# A helical minibinder against a Fulvivirga Hsp20 protein

A surface that mixes oily and charged groups poses a problem for a binder, which must cover the hydrocarbon without stranding polar atoms away from water. The target here, an Hsp20/alpha crystallin family protein from Fulvivirga, offered such a surface along a helix and a neighbouring set of strands. The binder was a 66-residue minibinder with two helices. All structures and binding effects described here were computed, and none was measured.

Target sequence: MEDNMKYDHDINWVRRVLQSADIMNTFNGGSVSPQVQIKKTNHYKQINSRVPGVSPEELRVEVINGHLIIYHNVVFDASQDDFVVPHVVVSHTLEPHIDRMGINANYENGVLKVILPYDDLQTDFHRNIDIDISM

Starting binder sequence: SILAAIRKFLRILRRAARILRRIIRDLAEQGGSEEARALARYVEYLLRRVERAARNERRRYRSLIQ

Predicted structure:
């Protein structure tokens, strides 16, 4: 099979890229899938996420393009090449009555809690949401 | 941002496909020895997987990357 060594480096690089893509499919469909619970009250919606194997410092929360996004970046091959693949845990479409300026996040006992308070209509918005980590 | 991370990964997949297509062209120009044909079939298999991965990523994030 290997009668030409000049392609080995490129083929191996592609195989590592494919390996990372295969791992991400396992996260999305396997037994290690994140657990997500949505709670609604009269005054706010709360999204609870448990993401096994991911520390709170690795988690990111963004509001962008009308969505609340909870994700973390998975790093493959930490040598000189940067194979960073985002793993989106939650993509939640924000209703117009969510007060986007009031969105806040905290992490406690392995659960990321994102509070979506209700308010008047907002149309265009983008912010990063800080995670408040409790020991 | 999440958009930047998604776009970077899509660029990596496109680069992988370009590399594999170049290898396939190079092997076709080598005159078709059995060794070259066997390697070409393997590289074509890898290319199909890369293209599928790219389609899956674009579909998954369609509402974000528009």
């Amino acid at each position: 099979m290997e009668d030409n060594m000049k392609y080995d480096h490129d083929i191996n690089w592609v195989r590592r890229v494919l390996q990372s893509a295969d791992i991400m499919n396992t996260f999305n469909g396997g037994s290690v899938s994140p657990q997500v619970q949505i709670k609604k009250t009269n005054h706010y919606k709360q999204i609870n996420s448990r993401v096994p194997g991911v520390s709170p410092e690795e988690l990111r929360v963004e509001v962008i393009n009308g969505h609340l996004i909870i994700y973390h970046n998975v790093v493959f091959d930490a040598s000189q090449d940067d194979f960073v693949v985002p793993h989106v845990v939650v993509s939640h479409t924000l209703e117009p009555h969510i007060d986007r300026m009031g969105i806040n996040a905290n992490y406690e006992n392995g659960v990321l809690k994102v509070i979506l308070p209700y308010d008047d209509l907002q149309t265009d918005f983008h912010r990063n949401i800080d995670i408040d980590i409790s020991m | 941002s999440i958009l930047a991370a998604i776009r970077k990964f899509l660029r990596i997949l496109r680069r992988a496909a370009r590399i594999l297509r170049r290898i396939i062209r190079d092997l076709a120009e080598q005159g078709g020895s059995e060794e070259a044909r066997a390697l070409a079939r393997y590289v074509e298999y890898l290319l199909r997987r890369v293209e599928r991965a790219a389609r899956n990523e674009r579909r998954r994030y369609r509402s974000l990357i528009q």

## The first helix and the target strands

Round 1 applied I2->L + F9->Y + I19->T to the binder's first helix. I2 had rested against target E62, Y71 and P86, F9 against target A21 and V85, and I19 against target D10 and W13. As a result of these swaps, predicted affinity increased, and all three were carried forward.

L2 kept the backbone hydrogen bonds to target E62 and Y71 and reached further across the strands, to I64, I69 and V88. Y9 lay against target F83 and V85 and hydrogen-bonded to S20, while T19 touched only target D10. Wider nonpolar contact and the new hydrogen bond were both plausible contributors, but this round could not separate them.

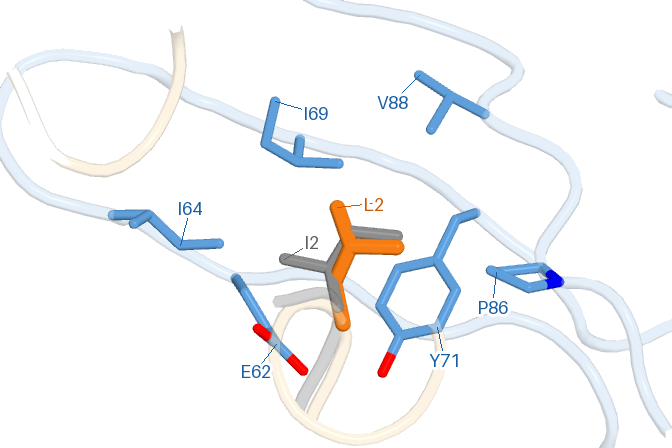
I2->L beside target E62, I64, I69, Y71, P86 and V88, with the old side chain gray, the new one orange and target residues blue. In every panel, a dashed line is a polar contact in that particular model; the discussion ignores those that don't recur across predictions.

Round 2 tried Y9->K, replacing the binder tyrosine that bridged target S20, F83 and V85. The binder was predicted to be far looser than the best design so far, and Y9 stayed. Lysine touched target A21 and V85 but lost F83 and the bond to S20. A flexible, charged chain was probably a poor substitute for a ring in these largely nonpolar surroundings.

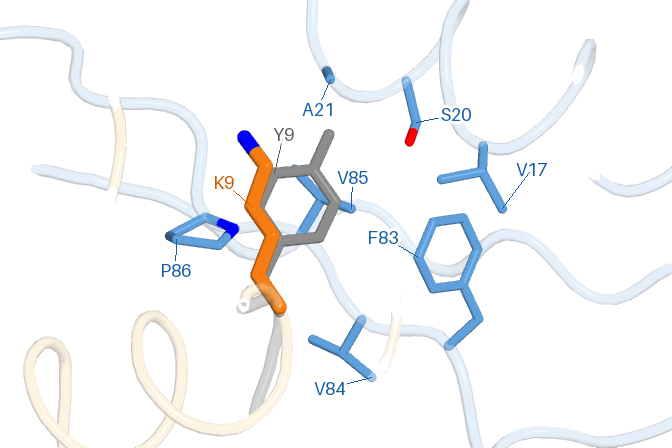
Y9->K near target S20, A21, F83 and V85.

## The binder's tail and the target helix

Round 3 made Q66->M at the binder's last residue, which only grazed target N65. With this swap, binding was expected to stay level with the best design so far, so it was not kept. Methionine merely brushed target N65 and H67, suggesting that the tail offered little surface to bury.

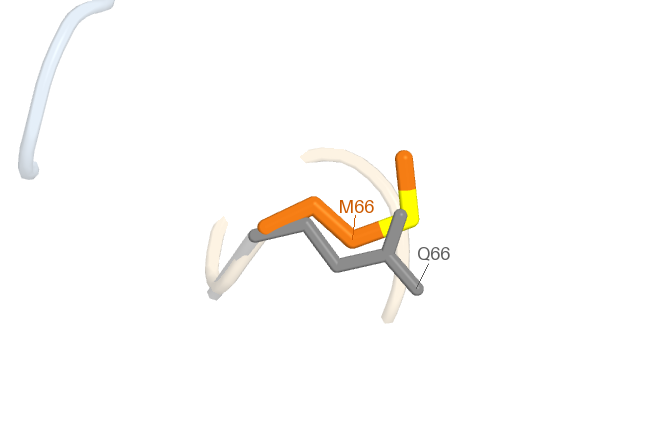
Q66->M, with no target residue close enough to be drawn.

Round 4 combined R15->F + A16->W + R49->W. Binder R15 had lain against target W13 and formed a salt bridge with D81, and binder A16 had touched target W13 and V14. On the second helix, binder R49 had covered target L18 and paired with D22. The prediction pointed to a loss in affinity, and the swaps were dropped.

F15 found no lasting partner, although W16 added target V17 and F83, and W49 added target I23 and M24. Both salt bridges disappeared, as did the one from binder R22 to target D10 and the bond from binder Y9 to target S20. The added aromatic surface apparently did not repay these polar losses.

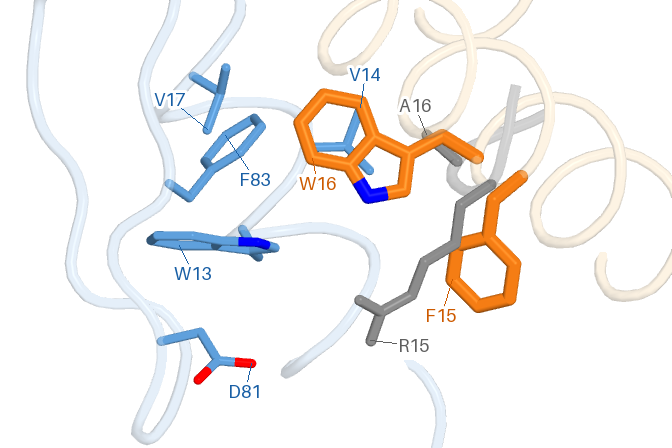
A16->W + R15->F near target W13, V14, V17, D81 and F83.

## The second helix and the interface margins

Round 5 introduced Y42->E on the binder's second helix, where tyrosine had skimmed target I11 and R15. In this binder, the swap improved predicted binding and was adopted. E42 formed a salt bridge with target R15, the likely reason being simple complementarity: a ring that contributed little had given way to a negative charge beside a positive one.

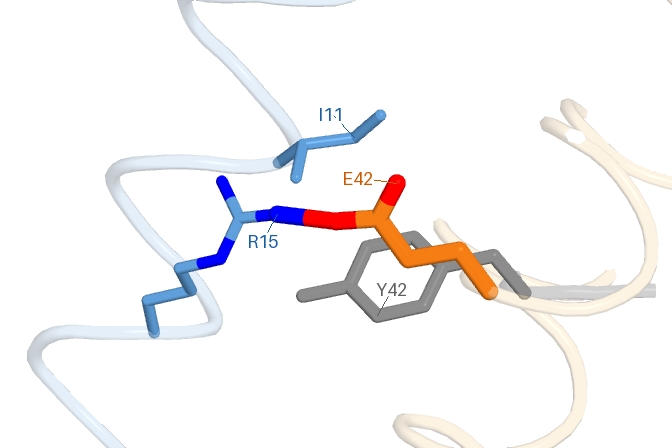
Y42->E beside target I11 and R15.

Round 6 paired Q30->A + R60->Y. Binder Q30 had made only glancing contact with target N4, K6 and Y7, while binder R60 leaned on target V88. Computed affinity rose as a result, and both swaps joined the best design so far.

A30 had no steady contact. Y60 retained target V88 and added a hydrogen bond to S91, and elsewhere binder Y9 gained one to the backbone of target A21. Tyrosine seemed suited to a spot with a nonpolar and a hydroxyl side chain close together, though its share of the gain was not isolated.

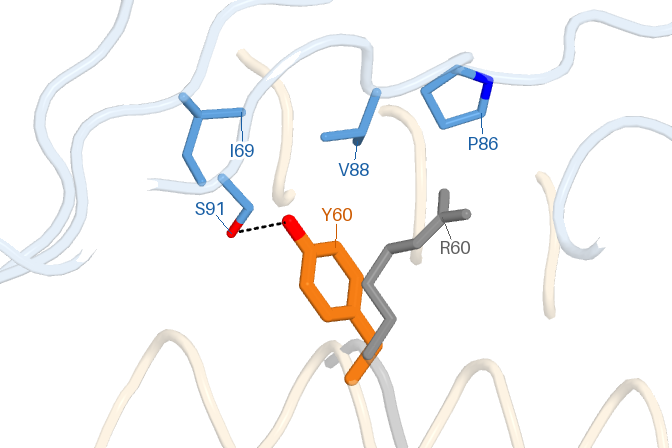
R60->Y among target I69, P86, V88 and S91.

Round 7 tested S1->R + L46->E. Binder S1 sat at the fringe of target E62 and Y71, and binder L46 covered target L18. The modelled binder was likely looser than the best design so far, and neither swap was retained.

R1 remained peripheral, while E46 still touched target L18 and formed a salt bridge with target R15. That arginine already had a partner in binder E42, so another acid may have added little while placing charge against a leucine. A cost from R1 could not be excluded.

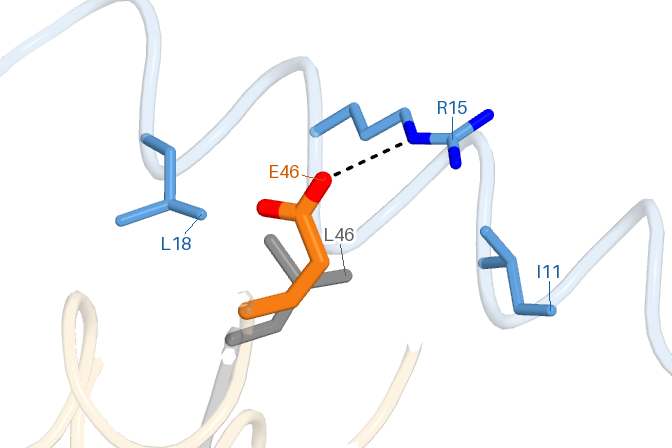
L46->E beside target I11, R15 and L18.

## The end of the target helix and the adjoining strands

Round 8 brought together Y9->L + A36->L + E57->M. Binder Y9 had been hydrogen-bonded to target S20 and A21 while lying against F83 and V85; binder A36 and E57 had just reached target N4 and M24, respectively. Binding was expected to decrease with this combination, which was set aside.

M57 settled against target M24, and L36 stayed marginal. L9 preserved the contacts with target F83 and V85 but could make neither side-chain hydrogen bond, a possible cause that the accompanying swaps left uncertain.

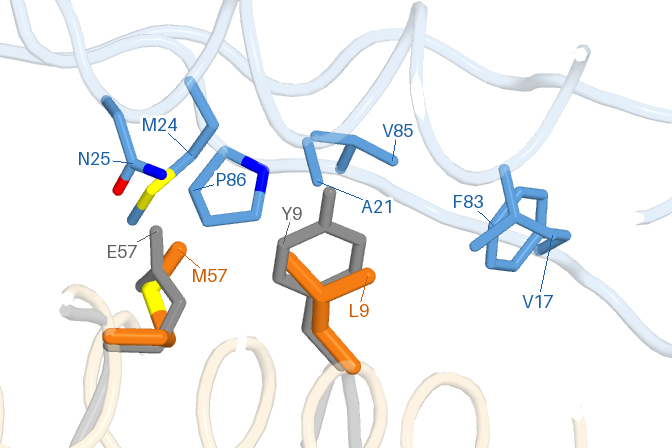
Y9->L + E57->M near target A21, M24, F83 and V85.

Round 9 made Y9->F alone, removing just the binder hydroxyl that engaged target S20 and A21. The calculation indicated a loss in affinity, so tyrosine remained. F9 touched a broader patch, target V17, A21, M24, F83 and V85, but made no hydrogen bonds. This comparison gave the clearest grounds for inferring that the hydroxyl mattered, beyond the ring itself.

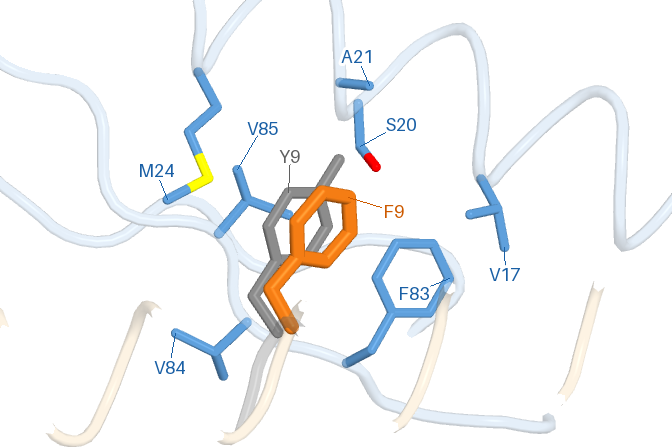
Y9->F among target V17, S20, A21, M24, F83 and V85.

Round 10 tried E57->S + Q66->A, at binder positions in faint contact with target M24 and N65, respectively. Introducing them had no clear effect on predicted binding, and they were not kept. The smaller residues made the same faint contacts, suggesting that neither original side chain had been doing much.

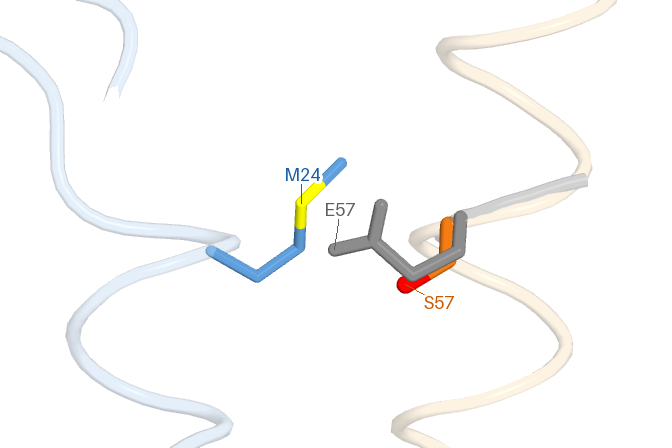
E57->S beside target M24.

Round 11 combined L3->A + E57->D. Binder L3 had nestled against target I64, while binder E57 was at the edge of target M24. As a result of the pair, predicted affinity fell sharply, and both were discarded.

Neither new residue held a steady contact. Binder L2 also lost target V88, and binder Y9 lost its bonds to target S20 and A21. Since position 57 had tolerated serine, removal of the leucine was the likelier cause, though aspartate, which is poor at supporting helices, may have contributed.

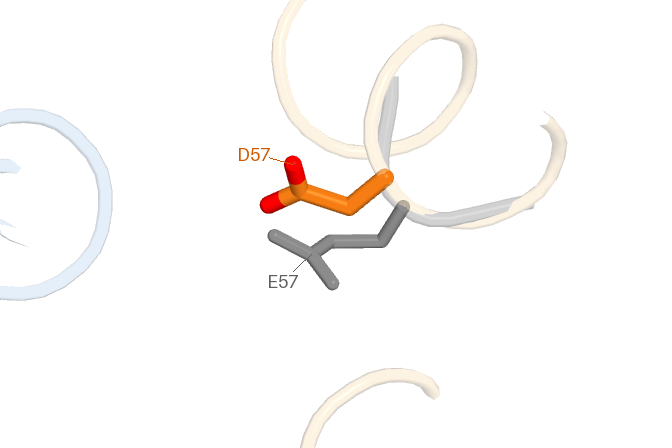
E57->D, with the old binder laid onto the new pose and no target residue close enough to be drawn.

## Along the face of the target helix

Round 12 made V43->I, enlarging the binder residue that met target I11. By prediction, the binder was on par with the best design so far, and valine stayed. Isoleucine met the same partner, so its extra carbon apparently found nothing useful to fill.

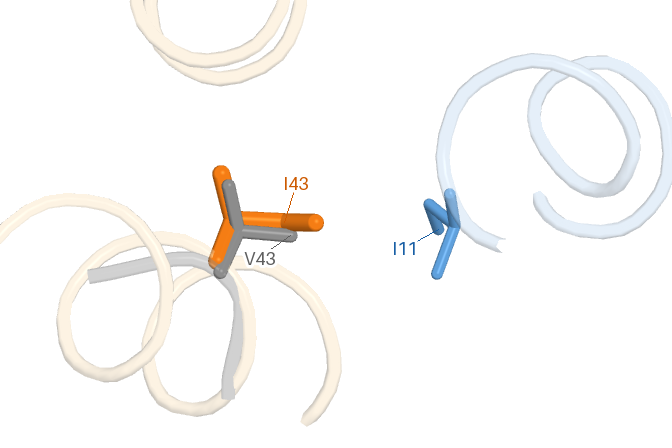
V43->I beside target I11.

Round 13 made I23->V, shortening a binder side chain that rested on target Y7. Binding was expected to stay level, and the swap was not adopted. Valine still reached target Y7, implying that either branched side chain could supply this contact.

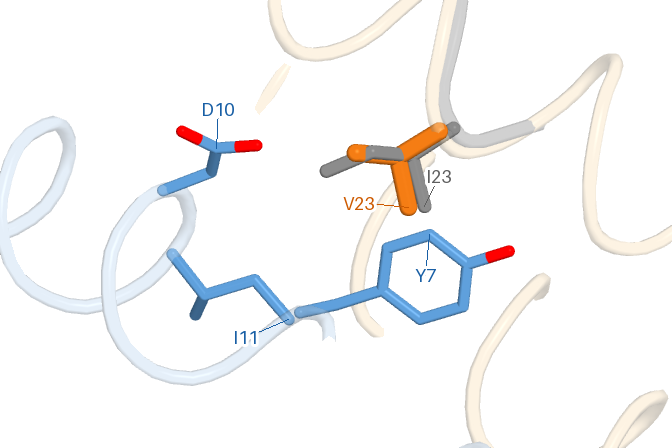
I23->V near target Y7, D10 and I11.

Round 14 applied T19->I + E35->D + E57->F. Binder T19 had touched target D10, the backbone of binder E35 had hydrogen-bonded to target N4, and binder E57 had grazed target M24. The prediction showed no real difference, leaving the best design so far unchanged.

I19 regained target W13 and F57 lay against target M24, while D35 lost the bond to target N4. These changes may have cancelled, or each may have mattered little.

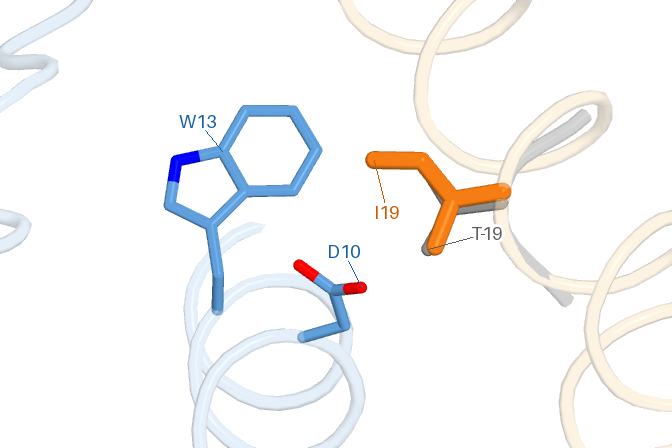
T19->I beside target D10 and W13.

## The middle and tip of the target helix

Round 15 tested Y9->M, again replacing the binder residue that linked target S20 and A21 with F83 and V85. The swap impaired predicted binding and was dropped. Methionine touched target S20, M24, F83 and V85 without hydrogen bonding, and binder Y60 lost target V88 and S91. As with leucine and phenylalanine, nonpolar contact alone seemed unable to replace tyrosine.

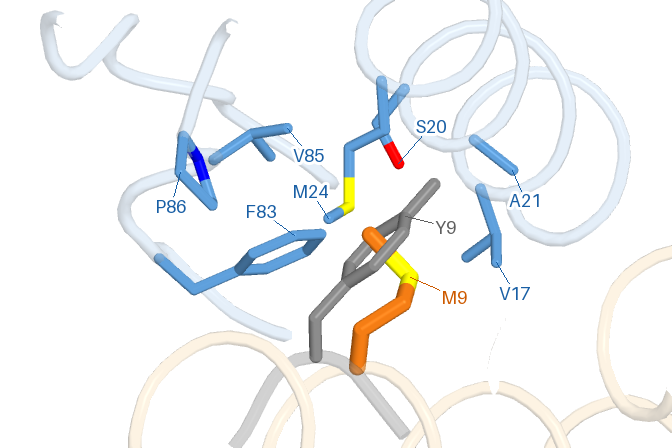
Y9->M among target S20, A21, M24, F83 and V85.

Round 16 combined I23->L + L27->Y + V50->T. Binder I23 and L27 had both rested on target Y7, and binder V50 on target L18. Computed affinity decreased as a result, and none was kept.

L23 added target I11 and Y27 stayed on target Y7, but T50 only brushed target V14 and L18. Binder Y9 also lost its bonds to target S20 and A21. Weaker nonpolar cover of target L18 or a shifted fit could have been responsible; no swap was tested alone.

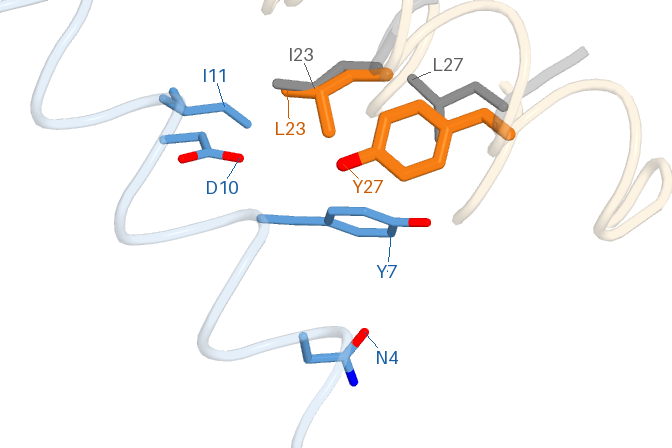
I23->L + L27->Y near target N4, Y7, D10 and I11.

## What the target wants from a binder

The best design overall emerged in round 6 and carried I2->L + F9->Y + I19->T + Q30->A + Y42->E + R60->Y. It was predicted to bind far better than the starting design, with a confidently modelled interface.

Final binder sequence: SLLAAIRKYLRILRRAARTLRRIIRDLAEAGGSEEARALAREVEYLLRRVERAARNERRYYRSLIQ

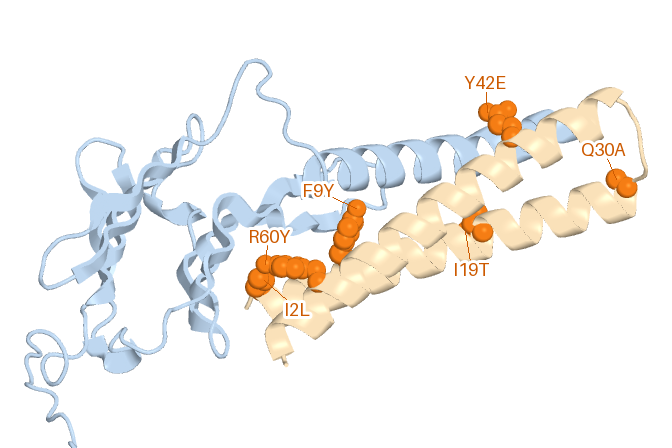
The whole final complex, with the target pale blue, the binder pale orange and side chains that differ from the start as orange spheres.

The predictions most clearly favored tyrosine at binder position 9, with its ring against target F83 and V85 and its hydroxyl toward S20 and A21, and glutamate at binder position 42, opposite target R15. On evidence from combined swaps, they also favored leucines at binder positions 2 and 3 against the target strands, tyrosine at 60 beside target V88 and S91, and nonpolar residues at 46 and 50 over target L18. Binder arginines 15, 22 and 49 met target D81, D10 and D22 in the favored design.

Binder positions 23 and 43 accepted either valine or isoleucine, and 57 and 66 appeared to offer little gain. The predictions argued against replacing binder Y9, especially with lysine, and more tentatively against shortening L3, trading salt-bridging arginines for aromatics, or putting polar groups against target L18.